The starting design is a 122-residue nanobody that sits against the helices of its target, an HPt domain-containing protein from unclassified Acidobacteriota. Every structure and binding outcome here is a prediction, with no measurement behind it.

Target: MAKNFIDLEELLERTENDRELMRDLLTIFKEEFPQRHQALREAVKSVNATQVVMEAHALKGMLSNLAAVEAATAVGELERLGRKNETSKFLESLSRFEAIAKELSRQVEACMAEVSG

Starting design: QLQLVESGGGLVQAGGSLRLSCTASGFTLLMGWFRQGPGKEREFVASINLSSGSTYYADSVKGRFTISRDNAKNTLYLQMNSLKSEDTAVYYCATSYGFDPRTVPPRDYYYWGKGTRVTVSS

A model of the two together, with the target as the first chain:
Amino acid sequence: MAKNFIDLEELLERTENDRELMRDLLTIFKEEFPQRHQALREAVKSVNATQVVMEAHALKGMLSNLAAVEAATAVGELERLGRKNETSKFLESLSRFEAIAKELSRQVEACMAEVSG
Amino acid sequence: QLQLVESGGGLVQAGGSLRLSCTASGFTLLMGWFRQGPGKEREFVASINLSSGSTYYADSVKGRFTISRDNAKNTLYLQMNSLKSEDTAVYYCATSYGFDPRTVPPRDYYYWGKGTRVTVSS
């Protein structure tokens, strides 16, 4: 529990202390991440490198905007693997990302409870 | 699923006006208009943060085009005035998971409509 996957200081800086914007970014994660995650999983299972690049790139953007740097880096590794067609490493890389994303999701829920009324 | 549908394209004389619409079916903060002219790369036109209303325009359209939104109808508009022949293009609505209207590169937009054609005749 000691590791925070959302850099709140960075998020405040990026949003210029706009709490409504912060809430909206967290809402994007809550509402869009499940679909993008499932699409990434399907691309990995079908060994579709082009689709892995597309889905990982979108997730990297979502997570970077939320100042979730470690999660963004982890899924960015999948993007890199897809671009290099190193498909044998997809499952291991996905597993590392999913472990981080699981804890990040828990932390997002906590943040949303604090930010919204 | 986030889905985008553009409408409002057509044939218009130079100096005329046209209003494009884009409806979105999901939650998003940053929307933009892009265009692709014959034989050209897709280029940024304008963007808006749907929460703050903050906007950004490509220099080539600044002062002539206005981006706006109707959040109640989940609809994005592009009002195009003083149209020129170089504005002829397929216009695309797009969304990103970001919030900064200065997000210009097409690769930072993850969902795209099918486009609507605008032809400006002299």

Residues are numbered sequentially along each chain, not by an antibody scheme, and mutations are always in the binder.

In the binder's first loop, CDR1, F27 and L29 lie along the target helix that carries D24 and I28. In CDR2, S51 hydrogen-bonds to that same D24. The long CDR3 supplies the aromatic residues Y97, F99, Y110 and Y111, which meet a mix of nonpolar and charged target side chains. Each new design is made from the best so far, called the incumbent, and compared with it.

## Design 1: Y97I + Y110I

Binder Y97 rests against target I28, E32, R36, A58 and M62, while binder Y110 covers target H57 and A58. Both become isoleucine. Taken as a pair, the mutations appear to strongly disfavor predicted binding.

The nanobody has no reliable pose, so there are no new contacts to read. A short, branched side chain may be a poor substitute for a broad ring with a polar tip, but either position could be responsible.

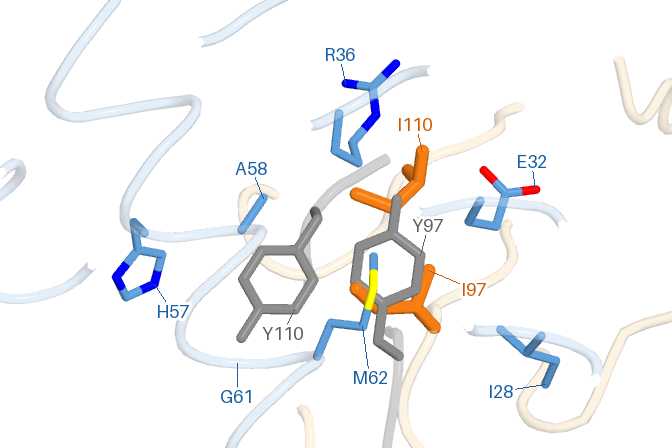
Y97I + Y110I near target I28, E32, R36, H57 and A58, with old side chains in gray, new ones in orange and target residues in blue. Dashes in these pictures mark polar contacts in a single prediction; a bond that most other predictions lack is treated as absent in the text.

## Design 2: F99E + Y111E

Glutamate replaces binder F99, which touches target R14, L21 and L25, and binder Y111, which leans on target R36 and hydrogen-bonds to it. In silico, F99E + Y111E should lower affinity sharply.

No convincing complex emerges. Although each site has a target arginine nearby, pushing a charge against leucines is costly and may outweigh any attraction. The loss of Y111 could also contribute.

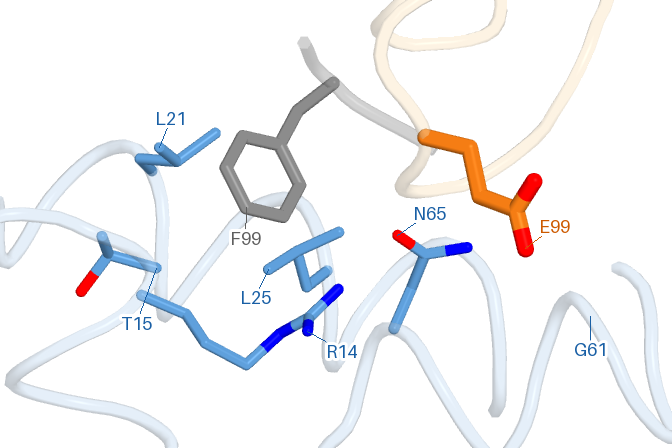
F99E laid onto the earlier design's pose, near target R14, L21 and L25.

## Design 3: Y97L + G98K

Leucine takes Y97's place by target I28 and M62, and lysine replaces G98, which only grazes target N65. If you make Y97L + G98K in this binder, predicted binding drops steeply.

The pose is uncertain. Removing the ring might be the cause, or the loop might need glycine's small size and flexibility.

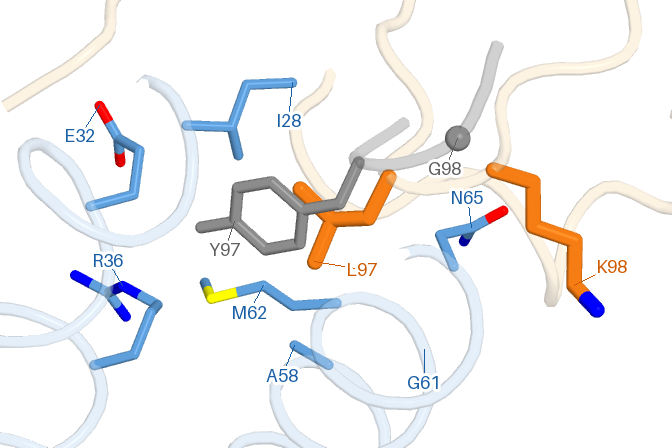
Y97L + G98K laid onto the earlier design's pose, near target I28, E32, M62 and N65.

## Design 4: Y97L

This time leucine alone replaces the tyrosine lying among target I28, E32, R36, A58 and M62. When Y97L is introduced into the incumbent, modelled binding declines severely.

Again the binder cannot be placed with confidence, so the damage does not require G98K. Leucine is nonpolar, which suggests that position 97 needs more than a greasy side chain.

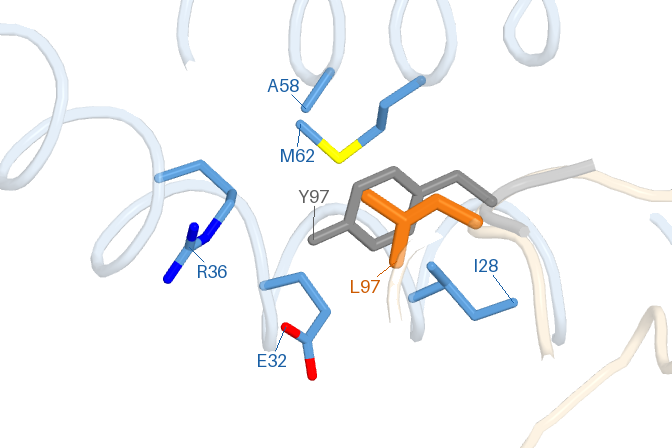
Y97L among target I28, E32, R36, A58 and M62.

## Design 5: F99V

Binder F99, whose ring meets target R14, L21 and L25, shrinks to valine. F99V seems to matter little for predicted binding, and the starting design remains the incumbent.

Valine keeps the target leucines and lets go of R14. Nonpolar contact with the leucines is probably the useful part, and a small side chain can supply it.

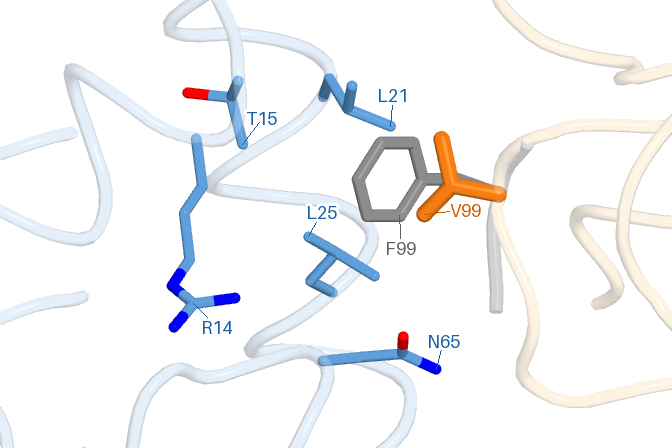
F99V beside target R14, L21 and L25.

## Design 6: Y97W + Y110Q

Y97, next to target I28 and M62, grows to tryptophan, while Y110, over target H57 and A58, becomes glutamine. Taken together, the mutations appear to weigh heavily against computed binding.

There is no dependable pose to inspect. Tryptophan may be too bulky for the space between the helices, though its effect cannot be separated from losing the ring at 110.

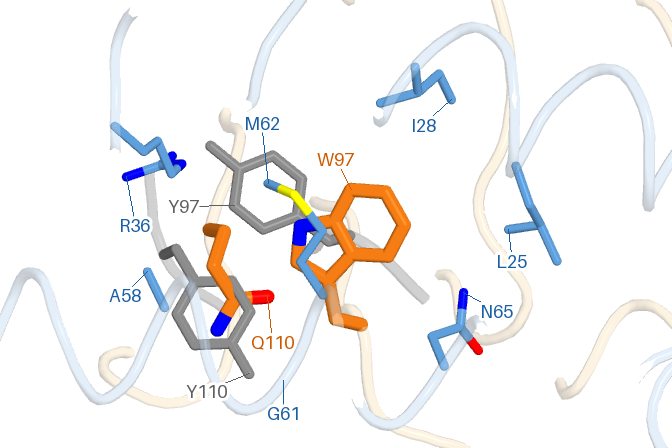
Y97W + Y110Q with target I28, R36, A58 and M62.

## Design 7: Y97F + Y111E

Y97 keeps its ring but loses its hydroxyl, at a site bordered by target E32 and R36. Y111, hydrogen-bonded to that R36, becomes glutamate. In silico, the pair should greatly reduce affinity.

The complex is poorly defined. The missing hydroxyl could matter, or the new glutamate could be repelled by target E32. This design cannot tell those possibilities apart.

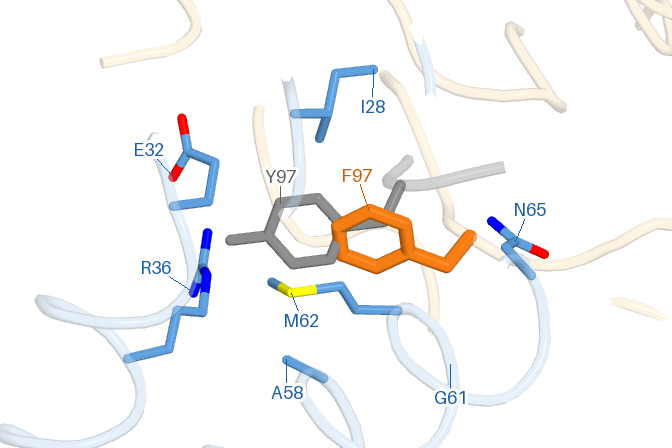
Y97F among target I28, E32, R36, A58 and M62.

## Design 8: Y97R

Arginine replaces Y97, whose target neighbors include acidic E32, basic R36 and nonpolar I28 and M62. If you make Y97R, expected binding goes down a long way.

No trustworthy pose remains. Arginine could in principle pair with E32, but its charge probably sits badly beside R36 and the nonpolar surface.

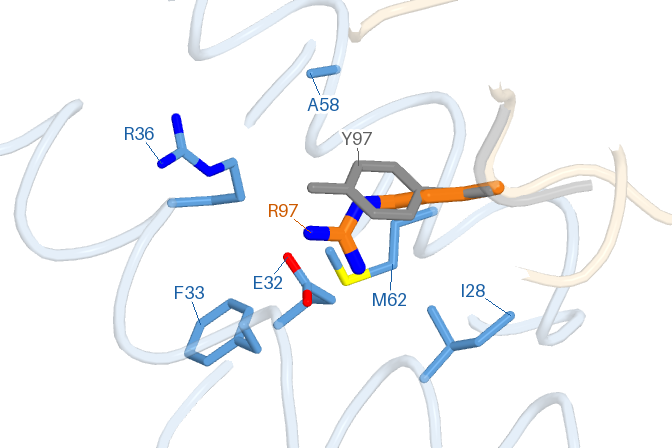
Y97R laid onto the earlier design's pose, near target I28, E32, R36 and M62.

## Design 9: Y97Q

The same tyrosine, spanning target I28, E32, R36, A58 and M62, becomes neutral, polar glutamine. When Y97Q enters the incumbent, predicted binding declines sharply.

The binder's placement is unresolved. Glutamine can form hydrogen bonds, but it likely lacks the reach and flat packing surface of tyrosine.

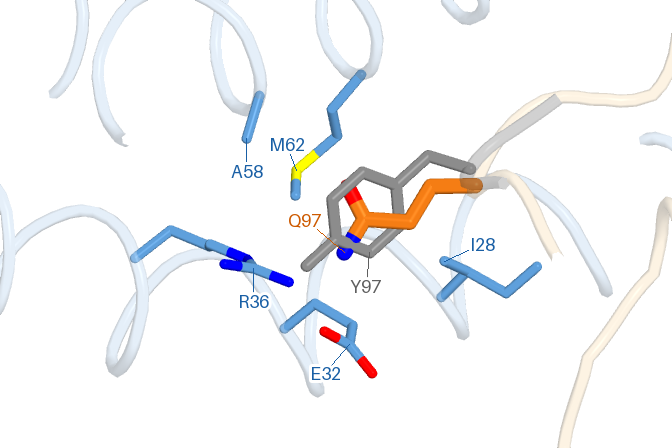
Y97Q with target I28, E32, R36, A58 and M62.

## Design 10: S51R

In CDR2, the serine that hydrogen-bonds to target D24 becomes arginine. S51R seems to help predicted binding, and this design becomes the incumbent.

R51 gives up that bond, forms a salt bridge with D18 in a target loop, and lies against target E20 and L21. A long, positive side chain plausibly suits this acidic patch. Elsewhere, binder R107 gains contact with target H57, and binder F27 loses target T27.

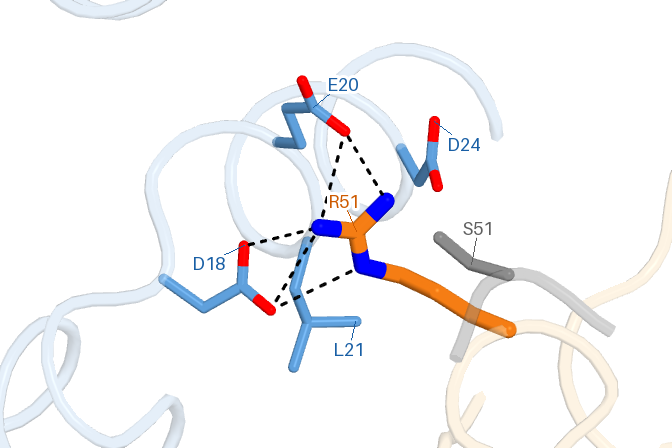
S51R beside target D18, E20, L21 and D24.

## Design 11: R51K

Lysine replaces the arginine that pairs with target D18, preserving the positive charge. Taken on its own, R51K appears to disfavor modelled binding, so R51 stays.

K51 forms salt bridges with target E20 and D24 instead. Other contacts shift too: target R36 hydrogen-bonds to binder Y111 in place of Y97, its partner in the incumbent, and binder L29 loses target L25. Charge alone seems insufficient, and arginine's longer reach toward D18 may be the difference.

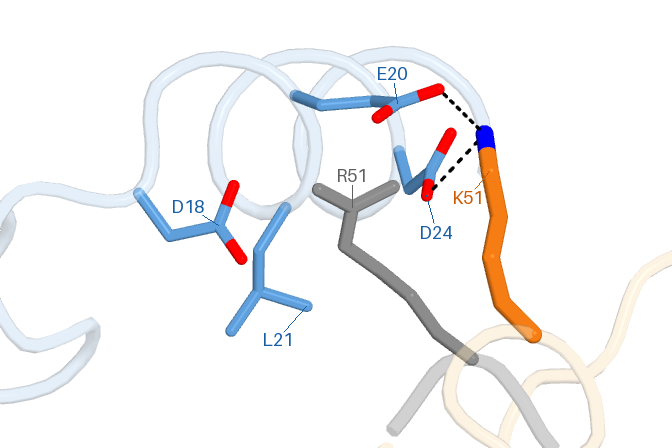
R51K beside target D18, E20, L21 and D24.

## Design 12: L50R + R102E

Neither L50 in CDR2 nor R102 in CDR3 touches the target consistently. In silico, L50R + R102E should raise affinity, and both mutations join R51 in the incumbent.

The new residues make no lasting target contact either. Binder F27 regains target T27, while binder L29, F99 and R107 lose target L25, R14 and H57, respectively. These contacts do not explain the gain, and neither mutation can be credited alone.

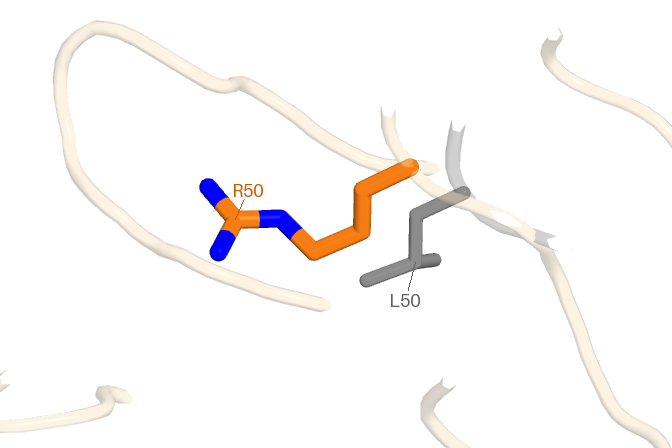
L50R, with no target residue close enough to draw.

## Design 13: F27Y + L29D

In CDR1, F27 lies on target D24, T27 and I28, and binder L29 shares D24 and I28. If you make F27Y + L29D in this binder, computed binding falls dramatically.

The design has no clear pose. Aspartate is a plausible culprit, since it brings negative charge toward D24 and removes nonpolar cover from I28, but the added hydroxyl at 27 cannot be ruled out.

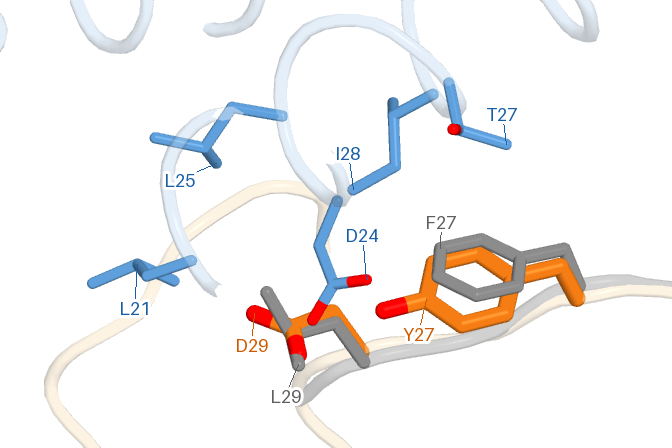
F27Y + L29D laid onto the earlier design's pose, near target D24, L25, T27 and I28.

## Design 14: Y97R

Y97R now goes into the updated incumbent. Here Y97 nestles against target I28, E32, A58 and M62, hydrogen-bonds to target E32 and R36, and has a backbone hydrogen bond with target N65. When arginine is introduced, predicted binding again declines steeply.

Once more there is no reliable pose. The improvements elsewhere apparently cannot make up for this swap.

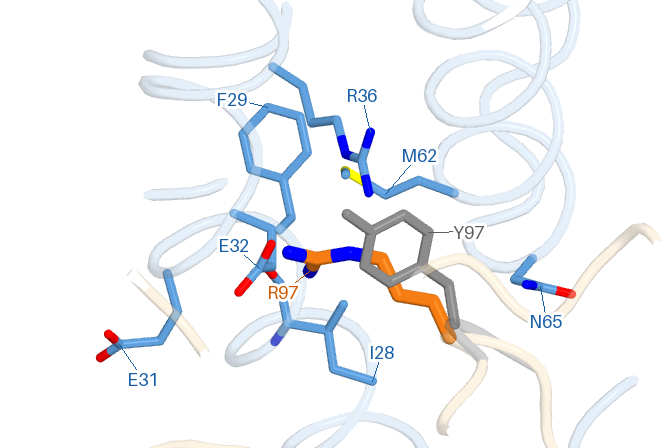
Y97R laid onto the earlier design's pose, near target I28, E32, R36, M62 and N65.

## Design 15: Y97F

This mutation removes only the hydroxyl through which Y97 bonds to target E32 and R36. Y97F seems to hurt predicted binding badly.

F97 keeps the ring's packing and the backbone bond with target N65, but the side-chain hydrogen bonds are gone. That points to the hydroxyl as a major contributor. A need for both a ring and a well-placed polar tip would also fit the results with leucine, glutamine and arginine.

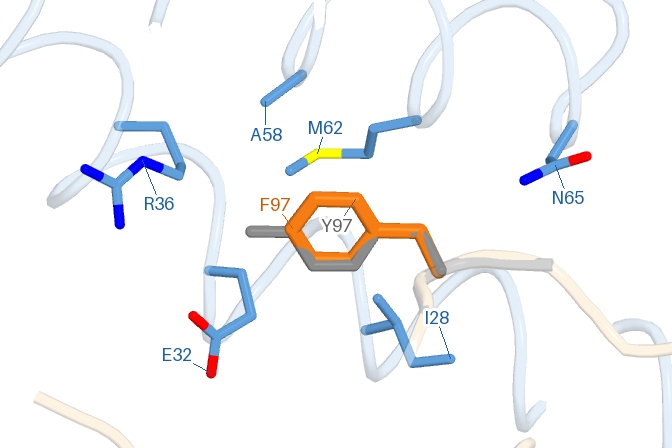
Y97F among target I28, E32, R36, A58, M62 and N65.

## Design 16: G53S

G53, a CDR2 residue with no stable target contact, becomes serine. Taken on its own, G53S appears to favor predicted binding, and it is carried forward.

S53 has no regular target partner either, although binder F99 now touches target N65. Serine is less flexible than glycine and may steady the loop, but the contacts do not establish a cause.

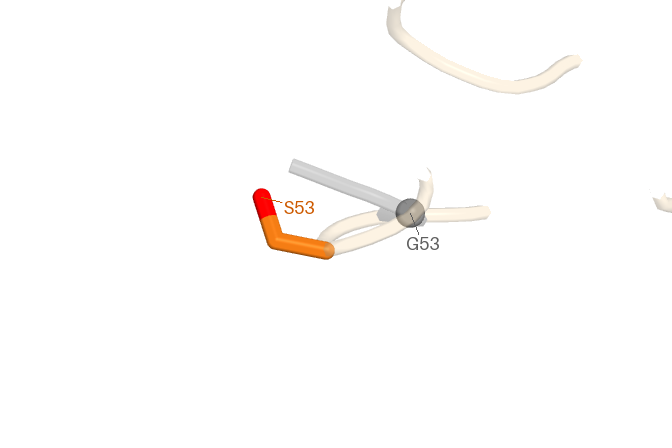
G53S, with no target residue near enough to show.

## Design 17: F27R + L29N

Arginine replaces F27 over target D24, T27 and I28, and asparagine replaces L29 beside target D24 and I28. In silico, F27R + L29N should leave affinity about the same, and the incumbent stays.

R27 preserves the old packing and adds salt bridges to target D24 and E31, while N29 shifts to target L25. Binder R50 also reaches target L21 and pairs with D24. However, binder Y97 loses target A58 and its backbone bond with N65, and binder F99 loses target L21. The gains and losses may simply cancel.

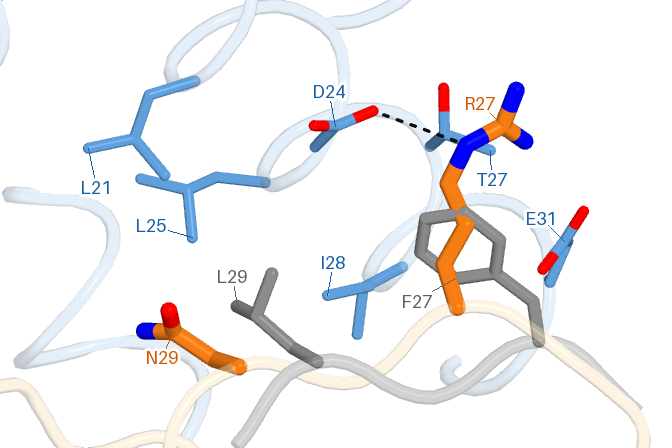
F27R + L29N along target D24, L25, T27, I28 and E31.

## What the predictions favor

The best design overall is design 16, carrying L50R + S51R + G53S + R102E. It is predicted to bind far better than the start, with a confidently modelled interface.

Final design: QLQLVESGGGLVQAGGSLRLSCTASGFTLLMGWFRQGPGKEREFVASINRRSSSTYYADSVKGRFTISRDNAKNTLYLQMNSLKSEDTAVYYCATSYGFDPETVPPRDYYYWGKGTRVTVSS

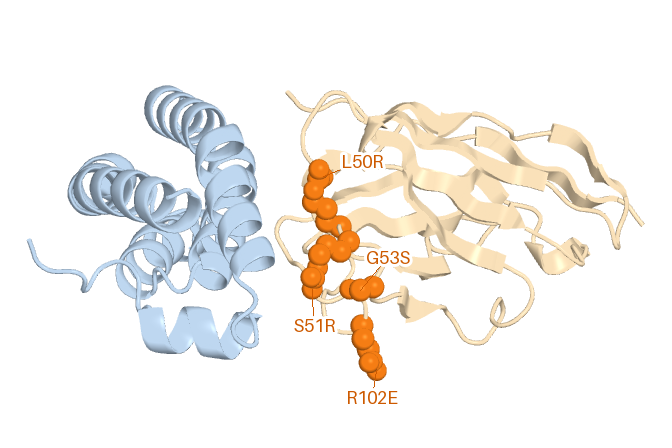
The whole final complex, with the target in pale blue, the binder in pale orange and side chains that differ from the start as orange spheres.

Above all, the predictions favor tyrosine at binder position 97. Its ring covers target I28, A58 and M62 while its hydroxyl bonds to target E32 and R36. Every design that replaces it fares far worse, even with phenylalanine. At binder position 51, they favor arginine, which reaches target D18, over serine or lysine.

Binder position 99 accepts either phenylalanine or valine against target L21 and L25, so nonpolar character seems to count for more than size. In CDR1, F27 with L29 and R27 with N29 perform similarly. Binder Y110 and Y111 are sensible to keep, though they are never changed alone. In the final complex, Y110 covers target H57 and A58, Y111 hydrogen-bonds to target E32, and binder D108 hydrogen-bonds to target H57. Away from direct contact, the predictions also favor S53 and the R50 and E102 pair in the binder, for unclear reasons.

The main thing to avoid is any change to Y97. More tentatively, avoid acidic residues at binder positions 29, 99 and 111, where they would face nonpolar or already acidic target surface. Each appears only in a double mutant, but those designs all suffer a large loss in predicted binding.